A protein surface crowded with lysine and arginine poses an awkward problem for an antibody. These side chains are flexible and well hydrated, so a binder has to repay the cost of immobilizing them and displacing their water. The target here, the bacterial small ribosomal subunit protein bS18, is rich in both.

Target sequence: MNPRDRRKFKPCSFCADKIDDLDYKDTIRLKRYLTERGKIIPRRITGNCSFHQRILAQAVKKARENALISYIFEG

Starting antibody Fv: VH: QVQLQESGPGLVKPSQTLSLTCSFSGFSLSDPGMDVGWIRQPSGKGLEWLAHILPYGEKDYNPSLKSRLTISKDTSKNQVSLKITSVTAADTAVYFCARSDLGRRGILDWGQGTLVTVSS VL: DIQMTQSTSSLSASVGDRVTITCRASQDVRNRVSWYQQKPGKAVKLLIYYASNLQSGVPSRFSGSGSGTDYTLTISSLQQEDFATYFCLQYYSFPITFGQGTKLEIK

Predicted starting complex, target first:
């Protein structure tokens, strides 16, 4: 078996969980999609579909605006 | 099959640093939505969550213990470590390593636990 | 912090009984509740997640229900191997917190 032919299918976990909306107050869920610097992890790594990646971004922005998630730079 | 195994000192003297290591297999720390963390249970008492490290390096600590806790990972060894400084008898407990999916299912897999006793 | 309360610390039952264990949150936890089985000498086992979803490999006699602040684990026909301690977890808000446990004992 050629190792390069073993690409993983990584379905969107939000679709699998039938999530229609994302609560910006759910900081435990949101943090799992952030880097240590506080940036949102790209779709190619998470497997999120474009719809859920967009609602994730909106929820993270709203959580930051409400001081529920800190934004940390490690520069 | 997912497996987690705790390794610890068994006995630690008061004021010293308690060091724990979790070795695991059957999943990758780089998998999205997977974190590894520590829970403890004093004898005959309830469970207390201590800390988690997220796949991309972010860490969460129980605020009541945060000043004494350090969690770290070694991705190449599939290991996660916890240090607790300035231990007292109150830190005597069974310590569990656990794999979590806190955005979905909560805690998924637990190690068997390792007893740590703080005694002179 | 969100308090999770299991008002019953010990419960006696017989094989074949229907058993219900209740967990109450100090505030709405939006169904972010999971249930665990703990036996001496064995790893803690996830039974139910998101209030009502059965974890893969768990027998169908286990079920979960509830919403808001009140959540329930049910064992529809108790088996010999089900005698254990059961506890809930809320994972809606940091820090995540556990119920104190209910020890299910053979009558």
């Amino acid at each position: 078996m050629n190792p390069r032919d073993r690409r993983k299918f990584k379905p969107c976990s939000f679709c699998a969980d039938k999530i229609d909306d994302l609560d910006y107050k759910d900081t435990i869920r949101l943090k799992r999609y952030l880097t240590e610097r506080g940036k949102i992890i790209p779709r190619r790594i998470t497997g999120n579909c474009s719809f859920h990646q967009r609602i994730l971004a909106q929820a993270v922005k709203k959580a930051r605006e409400n001081a529920l998630i800190s934004y940390i730079f490690e520069g | 099959q997912v497996q987690l195994q705790e390794s610890g000192p068994g006995l630690v003297k008061p004021s010293q640093t308690l060091s724990l290591t979790c070795s695991f297999s059957g999943f990758s720390l780089s998998d999205p939505g997977m974190d590894v963390g520590w829970i403890r249970q004093p004898s005959g008492k309830g469970l207390e969550w201590l800390a988690h490290i997220l796949p991309y390096g972010e860490k969460d600590y129980n605020p009541s213990l945060k000043s004494r806790l350090t969690i770290s990972k070694d991705t190449s060894k599939n290991q996660v470590s916890l240090k607790i400084t300035s231990v007292t008898a109150a830190d005597t407990a069974v310590y569990f390593c656990a794999r979590s999916d806190l955005g979905r299912r909560g805690i998924l897999d637990w190690g068997q636990g390792t007893l740590v006793t703080v005694s002179s | 912090d969100i308090q999770m309360t299991q008002s019953t610390s010990s419960l006696s039952a017989s094989v074949g009984d229907r058993v219900t264990i209740t967990c109450r949150a100090s505030q709405d936890v939006r169904n972010r509740v999971s249930w665990y089985q703990q036996k001496p000498g064995k790893a803690v086992k996830l039974l139910i997640y998101y209030a009502s979803n059965l974890q893969s490999g768990v027998p169908s006699r286990f079920s979960g229900s509830g919403s808001g602040t009140d959540y329930t684990l049910t064992i529809s026909s108790l088996q010999q191997e089900d005698f254990a301690t059961y506890f809930c977890l809320q994972y809606y808000s940091f820090p995540i917190t556990f119920g104190q446990g209910t020890k299910l004992e053979i009558k």

All structures and outcomes here are computed predictions of binding, with nothing measured. Residues are numbered sequentially along each chain, without an antibody numbering scheme. Each round is compared with the parent sequence, meaning the best design so far.

## Round 1: Heavy-chain Gly103

Serine goes in place of heavy-chain Gly103 in CDR-H3. The starting antibody cannot be placed reliably on the target, so the glycine's contacts are unknown. Predicted affinity stays about level, the placement remains uncertain, and glycine is kept.

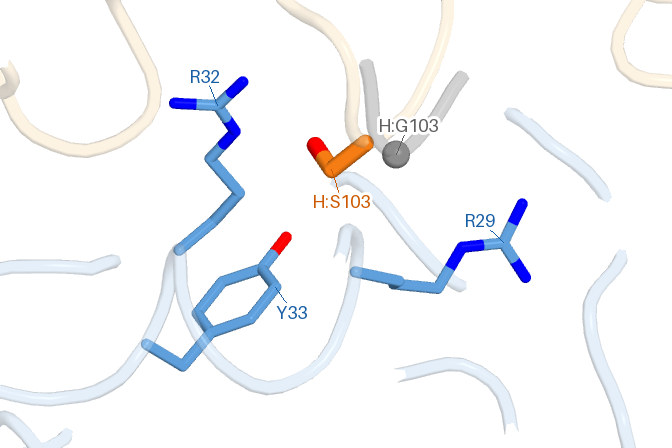
Serine in place of heavy-chain Gly103, with target Arg29, Arg32 and Tyr33; close-ups show the old side chain in gray, the new one in orange and target residues in blue. Only one of the repeated predictions is pictured each time, with dashes for its possible hydrogen bonds; the discussion ignores those that don't recur across predictions.

## Round 2: Light-chain Ile96

Methionine in place of light-chain Ile96 puts a longer, unbranched side chain in CDR-L3, again with no known contacts. The modelled interaction hardly changes. There is still no dependable structure to interpret, and isoleucine stays.

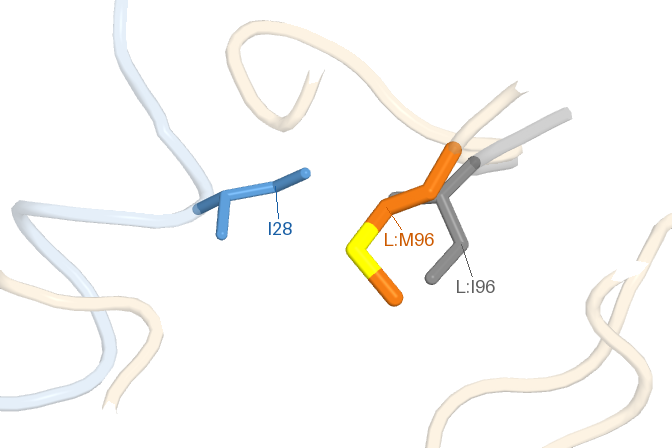
Methionine in place of light-chain Ile96, with target Ile28.

## Round 3: Light-chain Phe94

Also in CDR-L3, tryptophan goes in place of light-chain Phe94, whose partners are likewise unknown. Predicted affinity rises, and this becomes the parent sequence. The complex now has a defined arrangement, with the tryptophan resting against target Ile28. Its larger ring may offer this hydrophobic helix residue more surface to cover.

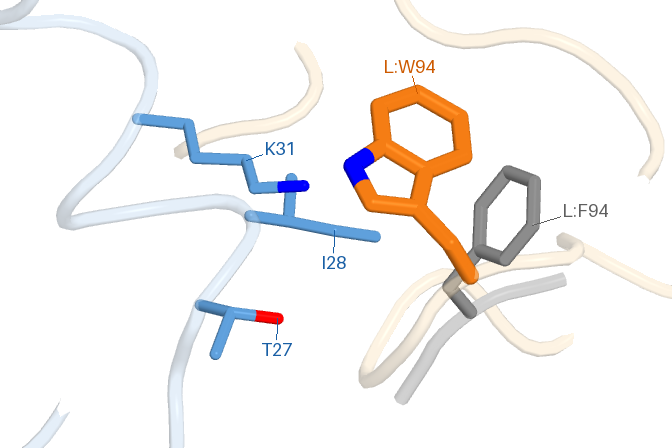
Tryptophan in place of light-chain Phe94, with target Thr27, Ile28 and Lys31.

## Round 4: Heavy-chain Lys59

Tyrosine goes in place of heavy-chain Lys59, a CDR-H2 residue that lies against target Glu36 and forms a salt bridge with it. The modelled interaction gets weaker, so lysine stays. Tyrosine only grazes the glutamate, and heavy-chain Leu54 and Glu58 lose packing too. The charge pair probably helps seat the whole loop.

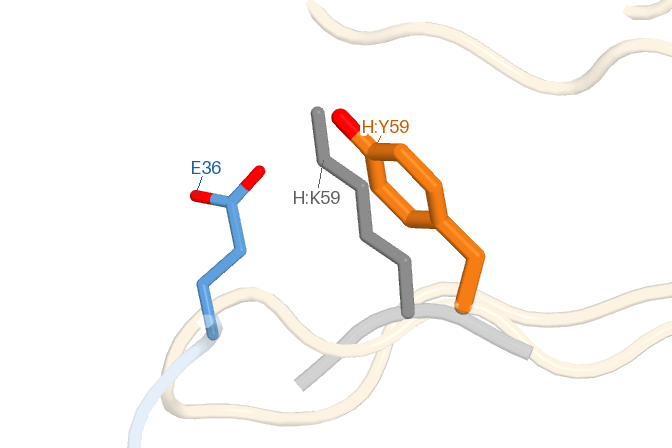
Tyrosine in place of heavy-chain Lys59, with target Glu36.

## Round 5: Heavy-chain Glu58

Next door, tyrosine goes in place of heavy-chain Glu58, which contacts target Lys31, Leu34 and Thr35. The substitution is expected to enhance affinity and is carried forward.

Tyrosine keeps those contacts and reaches target Gly38. Heavy-chain Tyr56 also meets target Tyr33, while heavy-chain Asp60 and light-chain Trp94 settle against target Lys31. The glutamate had no salt bridge here, so a broad ring that is cheaper to strip of water plausibly suits the site better.

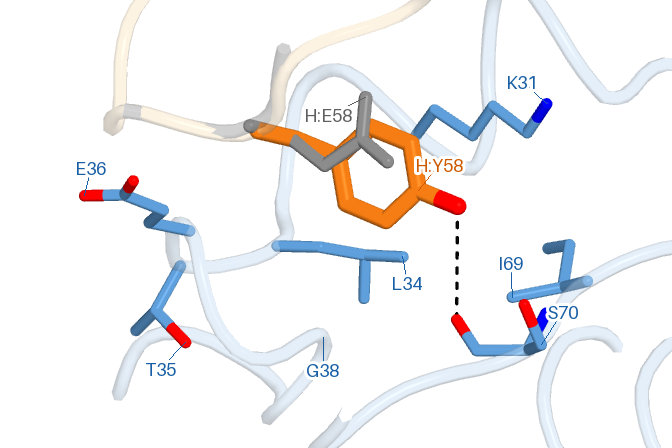
Tyrosine in place of heavy-chain Glu58, with target Lys31, Leu34, Thr35 and Gly38.

## Round 6: Heavy-chain Asp101

Glycine goes in place of heavy-chain Asp101, a CDR-H3 salt-bridge partner of target Arg32. Predicted affinity is about the same, and the parent sequence stands. Glycine scarcely reaches the arginine, and packing shifts elsewhere, with light-chain Ile96 taking over from Trp94 at target Ile28. The bridge may be worth little, or the rearrangement may compensate.

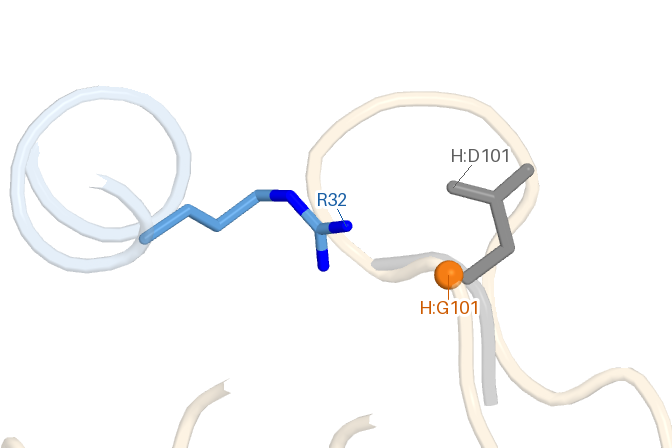
Glycine in place of heavy-chain Asp101, with target Arg32.

## Round 7: Heavy-chain Gly33 and Asp60

The heavy chain receives asparagine in place of Gly33 in CDR-H1 and leucine in place of Asp60 in CDR-H2. The glycine's backbone hydrogen-bonds to target Arg32, while the aspartate packs and pairs its charge with target Lys31.

The pair comes out level in the prediction and is not kept. Asparagine preserves the backbone bond, and leucine still lies against the lysine. Nonpolar contact with the lysine's stem may offset the lost salt bridge.

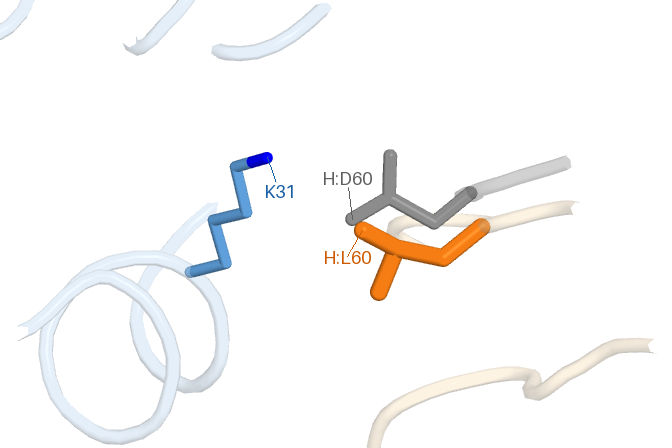
Leucine in place of heavy-chain Asp60, with target Lys31.

## Round 8: Light-chain Ser93

Lysine goes in place of light-chain Ser93, which only brushes target Ile28 from CDR-L3. Predicted affinity holds steady, and serine stays. Lysine makes the same glancing contact, apparently finding no partner for its charge.

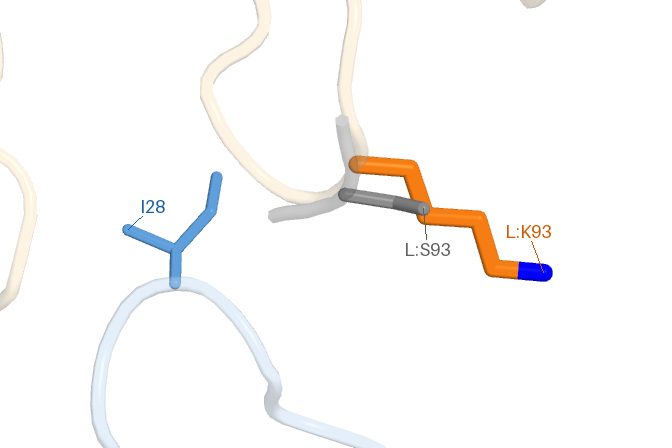
Lysine in place of light-chain Ser93, with target Ile28.

## Round 9: Heavy-chain Pro55 and Asp60

This round puts threonine in place of heavy-chain Pro55, which leans on target Arg32, and asparagine in place of heavy-chain Asp60, the salt-bridge partner of target Lys31. The modelled interaction is about as strong as before, and neither is adopted.

Threonine maintains the packing, and asparagine hydrogen-bonds to the lysine. Together with round 7, this suggests that heavy-chain position 60 can do without a negative charge.

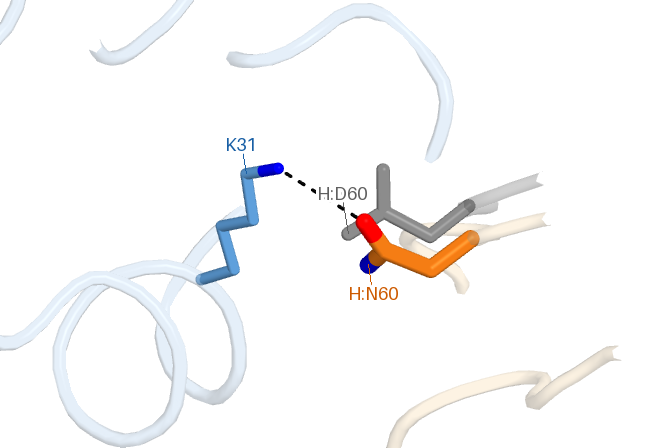
Asparagine in place of heavy-chain Asp60, with target Lys31.

## Round 10: Heavy-chain Pro55 and Gly57

CDR-H2 takes leucine in place of heavy-chain Pro55 and lysine in place of heavy-chain Gly57. The proline contacts target Arg32, and the glycine skims target Leu34, Thr35 and Glu36. Predicted affinity falls sharply, and both substitutions are dropped.

Leucine finds no lasting contact. The new lysine lies against target Glu36, while heavy-chain Lys59 loses its packing there and heavy-chain Tyr56 leaves target Tyr33 and Thr46. Replacing both proline and glycine may distort the loop, though neither substitution can be blamed alone.

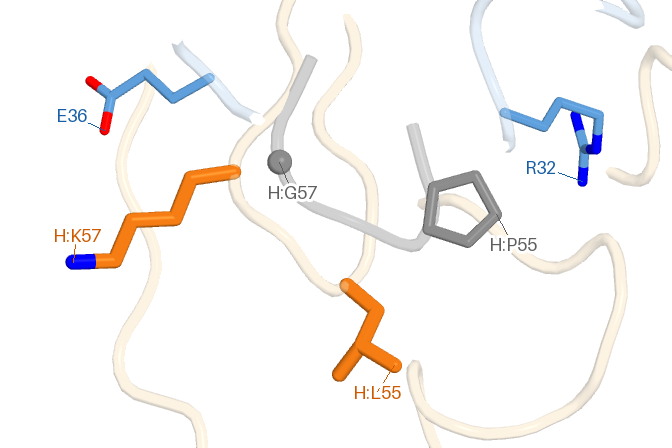
Leucine in place of heavy-chain Pro55 and lysine in place of heavy-chain Gly57, with target Arg32 and Glu36.

## Round 11: Heavy-chain Tyr56

Serine goes in place of heavy-chain Tyr56, whose ring sits among target Tyr33, Ile41, Ile45 and Thr46. The variant comes out far behind in the prediction, so tyrosine stays.

Serine merely grazes target Leu34 and Glu36, and heavy-chain Gly33, Asp35 and Leu54 lose interactions with target Arg32. The ring seems to anchor the surrounding interface by covering a largely nonpolar patch that serine cannot reach.

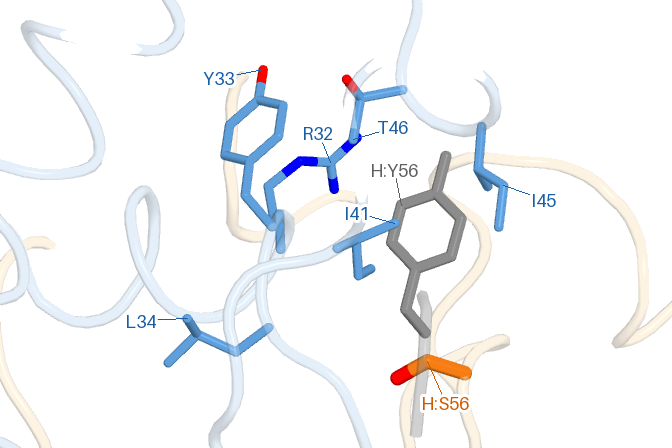
Serine in place of heavy-chain Tyr56, with target Tyr33, Ile41, Ile45 and Thr46.

## Round 12: Heavy-chain Asp35

Serine goes in place of heavy-chain Asp35, which forms a salt bridge from CDR-H1 to target Arg32. Predicted affinity barely moves, and aspartate is retained. Serine has no stable target contact, and the backbone bond from heavy-chain Gly33 disappears. New contacts, including those from heavy-chain Tyr58 to target Ile69 and Ser70, may balance the losses.

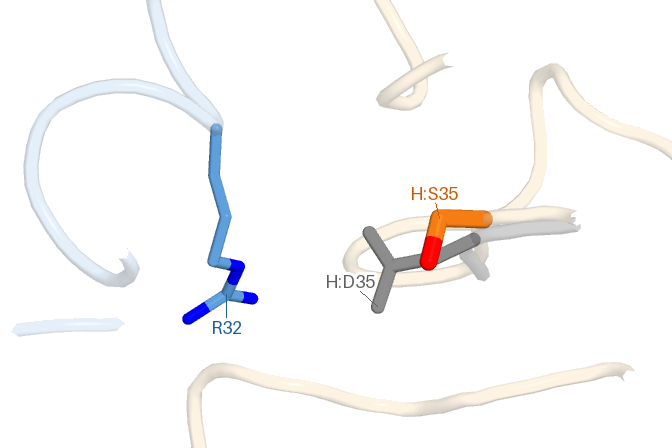
Serine in place of heavy-chain Asp35, with target Arg32.

## Round 13: Heavy-chain Ile107 and light-chain Ser93

Lysine in place of heavy-chain Ile107 accompanies glutamine in place of light-chain Ser93. The isoleucine, in CDR-H3, has no persistent target contact, and the serine just brushes target Ile28. The modelled interaction gets stronger, and both enter the parent sequence.

Glutamine lies along target Lys25 and hydrogen-bonds to its backbone. Light-chain Tyr92 gains packing with target Asp23 and a backbone-to-backbone bond with target Thr27, and light-chain Ile96 meets target Ile28. Some contacts go, including the salt bridge from heavy-chain Asp101. A closer fit of CDR-L3 is a plausible explanation, but the lysine, although it does not engage the target, could contribute indirectly.

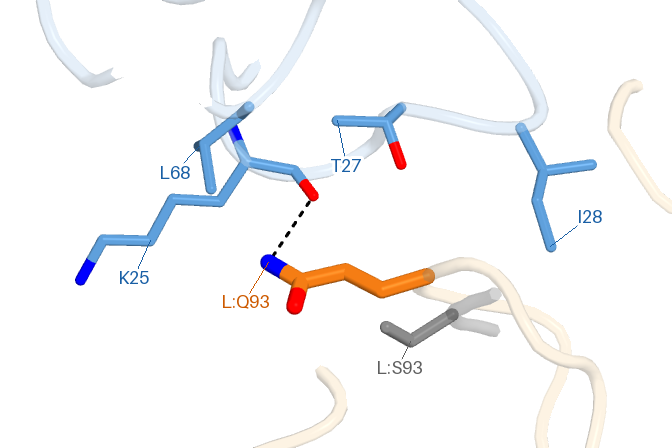
Glutamine in place of light-chain Ser93, with target Lys25, Thr27 and Ile28.

## Round 14: Heavy-chain Gly33 and Tyr58

The heavy chain takes proline in place of Gly33, whose backbone bonds to target Arg32, and arginine in place of Tyr58, which covers target Lys31, Leu34 and Gly38. The combination is expected to reduce affinity and is set aside.

Proline retains the backbone bond. Arginine hydrogen-bonds to the backbone of target Thr35 but brings positive charge close to target Lys31, and heavy-chain Lys59 loses its salt bridge to target Glu36. Repulsion is a likely cost, although proline's share is unknown.

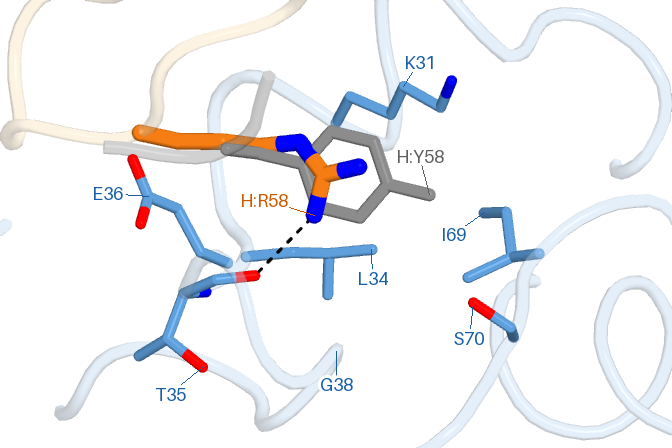
Arginine in place of heavy-chain Tyr58, with target Lys31, Leu34, Thr35 and Glu36.

## Round 15: Heavy-chain Pro55 and light-chain Gln93

Glutamate goes in place of heavy-chain Pro55, which rests on target Arg32, and tryptophan in place of light-chain Gln93, which bonds to target Lys25. Predicted affinity is essentially unchanged, so the parent sequence remains.

Glutamate forms salt bridges with target Lys10 and Arg32. Tryptophan makes only faint contact, and the backbone bond between light-chain Tyr92 and target Thr27 is lost. A gain on one chain may cancel a loss on the other.

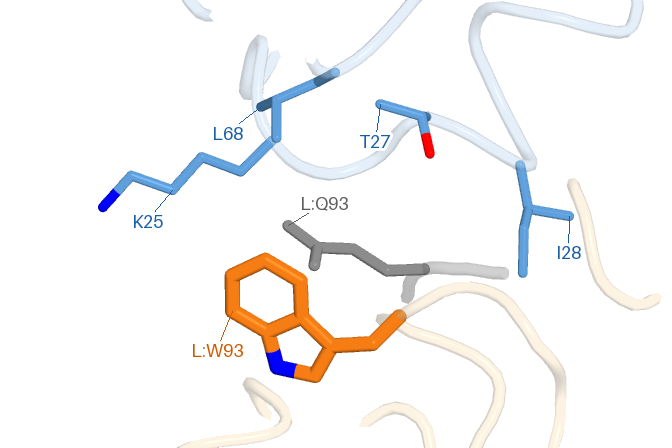
Tryptophan in place of light-chain Gln93, with target Lys25, Thr27 and Ile28.

## Round 16: Heavy-chain Arg104 and light-chain Ile96

Leucine in place of heavy-chain Arg104 is paired with serine in place of light-chain Ile96. The CDR-H3 arginine contacts target Ser13, Asp17 and Arg32, forming a salt bridge with the aspartate, and the isoleucine sits against target Ile28. Predicted affinity falls, and neither is kept.

Leucine holds only target Arg32, and serine hardly reaches target Ile28. Either the missing charge pair or the reduced packing could be responsible.

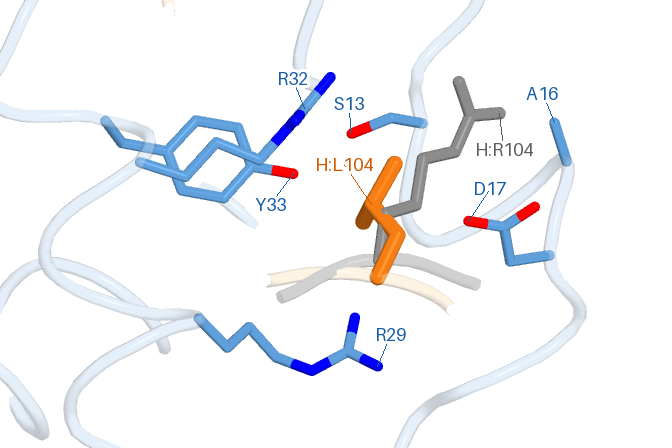
Leucine in place of heavy-chain Arg104, with target Ser13, Asp17 and Arg32.

## What this target wants

The best design is the parent sequence from round 13, carrying heavy-chain Tyr58 and Lys107 and light-chain Gln93 and Trp94. It comes out far ahead of the start in the prediction, with a confidently modelled interface.

Final sequence: VH: QVQLQESGPGLVKPSQTLSLTCSFSGFSLSDPGMDVGWIRQPSGKGLEWLAHILPYGYKDYNPSLKSRLTISKDTSKNQVSLKITSVTAADTAVYFCARSDLGRRGKLDWGQGTLVTVSS VL: DIQMTQSTSSLSASVGDRVTITCRASQDVRNRVSWYQQKPGKAVKLLIYYASNLQSGVPSRFSGSGSGTDYTLTISSLQQEDFATYFCLQYYQWPITFGQGTKLEIK

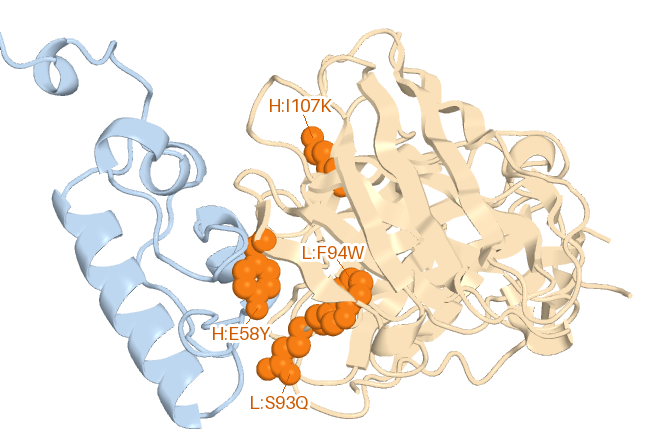
The final complex, with the target in pale blue, the binder in pale orange and side chains that differ from the start as orange spheres.

The predictions favor aromatic packing from CDR-H2: heavy-chain Tyr56 on target Ile41, Ile45 and Thr46, and heavy-chain Tyr58 across target Lys31, Leu34 and Gly38. They also favor a positive side chain at heavy-chain position 59 for target Glu36 and, less certainly, at heavy-chain position 104 for target Asp17. Salt bridges from heavy-chain Asp35, Asp60 and Asp101 each appear replaceable, despite the target's basic character.

On the light chain, the favored design has hydrogen bonds from Tyr92 and Gln93 to the target backbone and a hydrophobic residue at position 96 against target Ile28, though no round isolates the value of these contacts. Tryptophan is preferred to phenylalanine at light-chain position 94, a benefit that the final contacts do not explain.

The predictions argue against shrinking heavy-chain Tyr56 or giving up the charge pair at heavy-chain Lys59. On the evidence of paired substitutions, they also discourage placing positive charge beside target Lys31 and adding bulk at heavy-chain positions 55 and 57 together.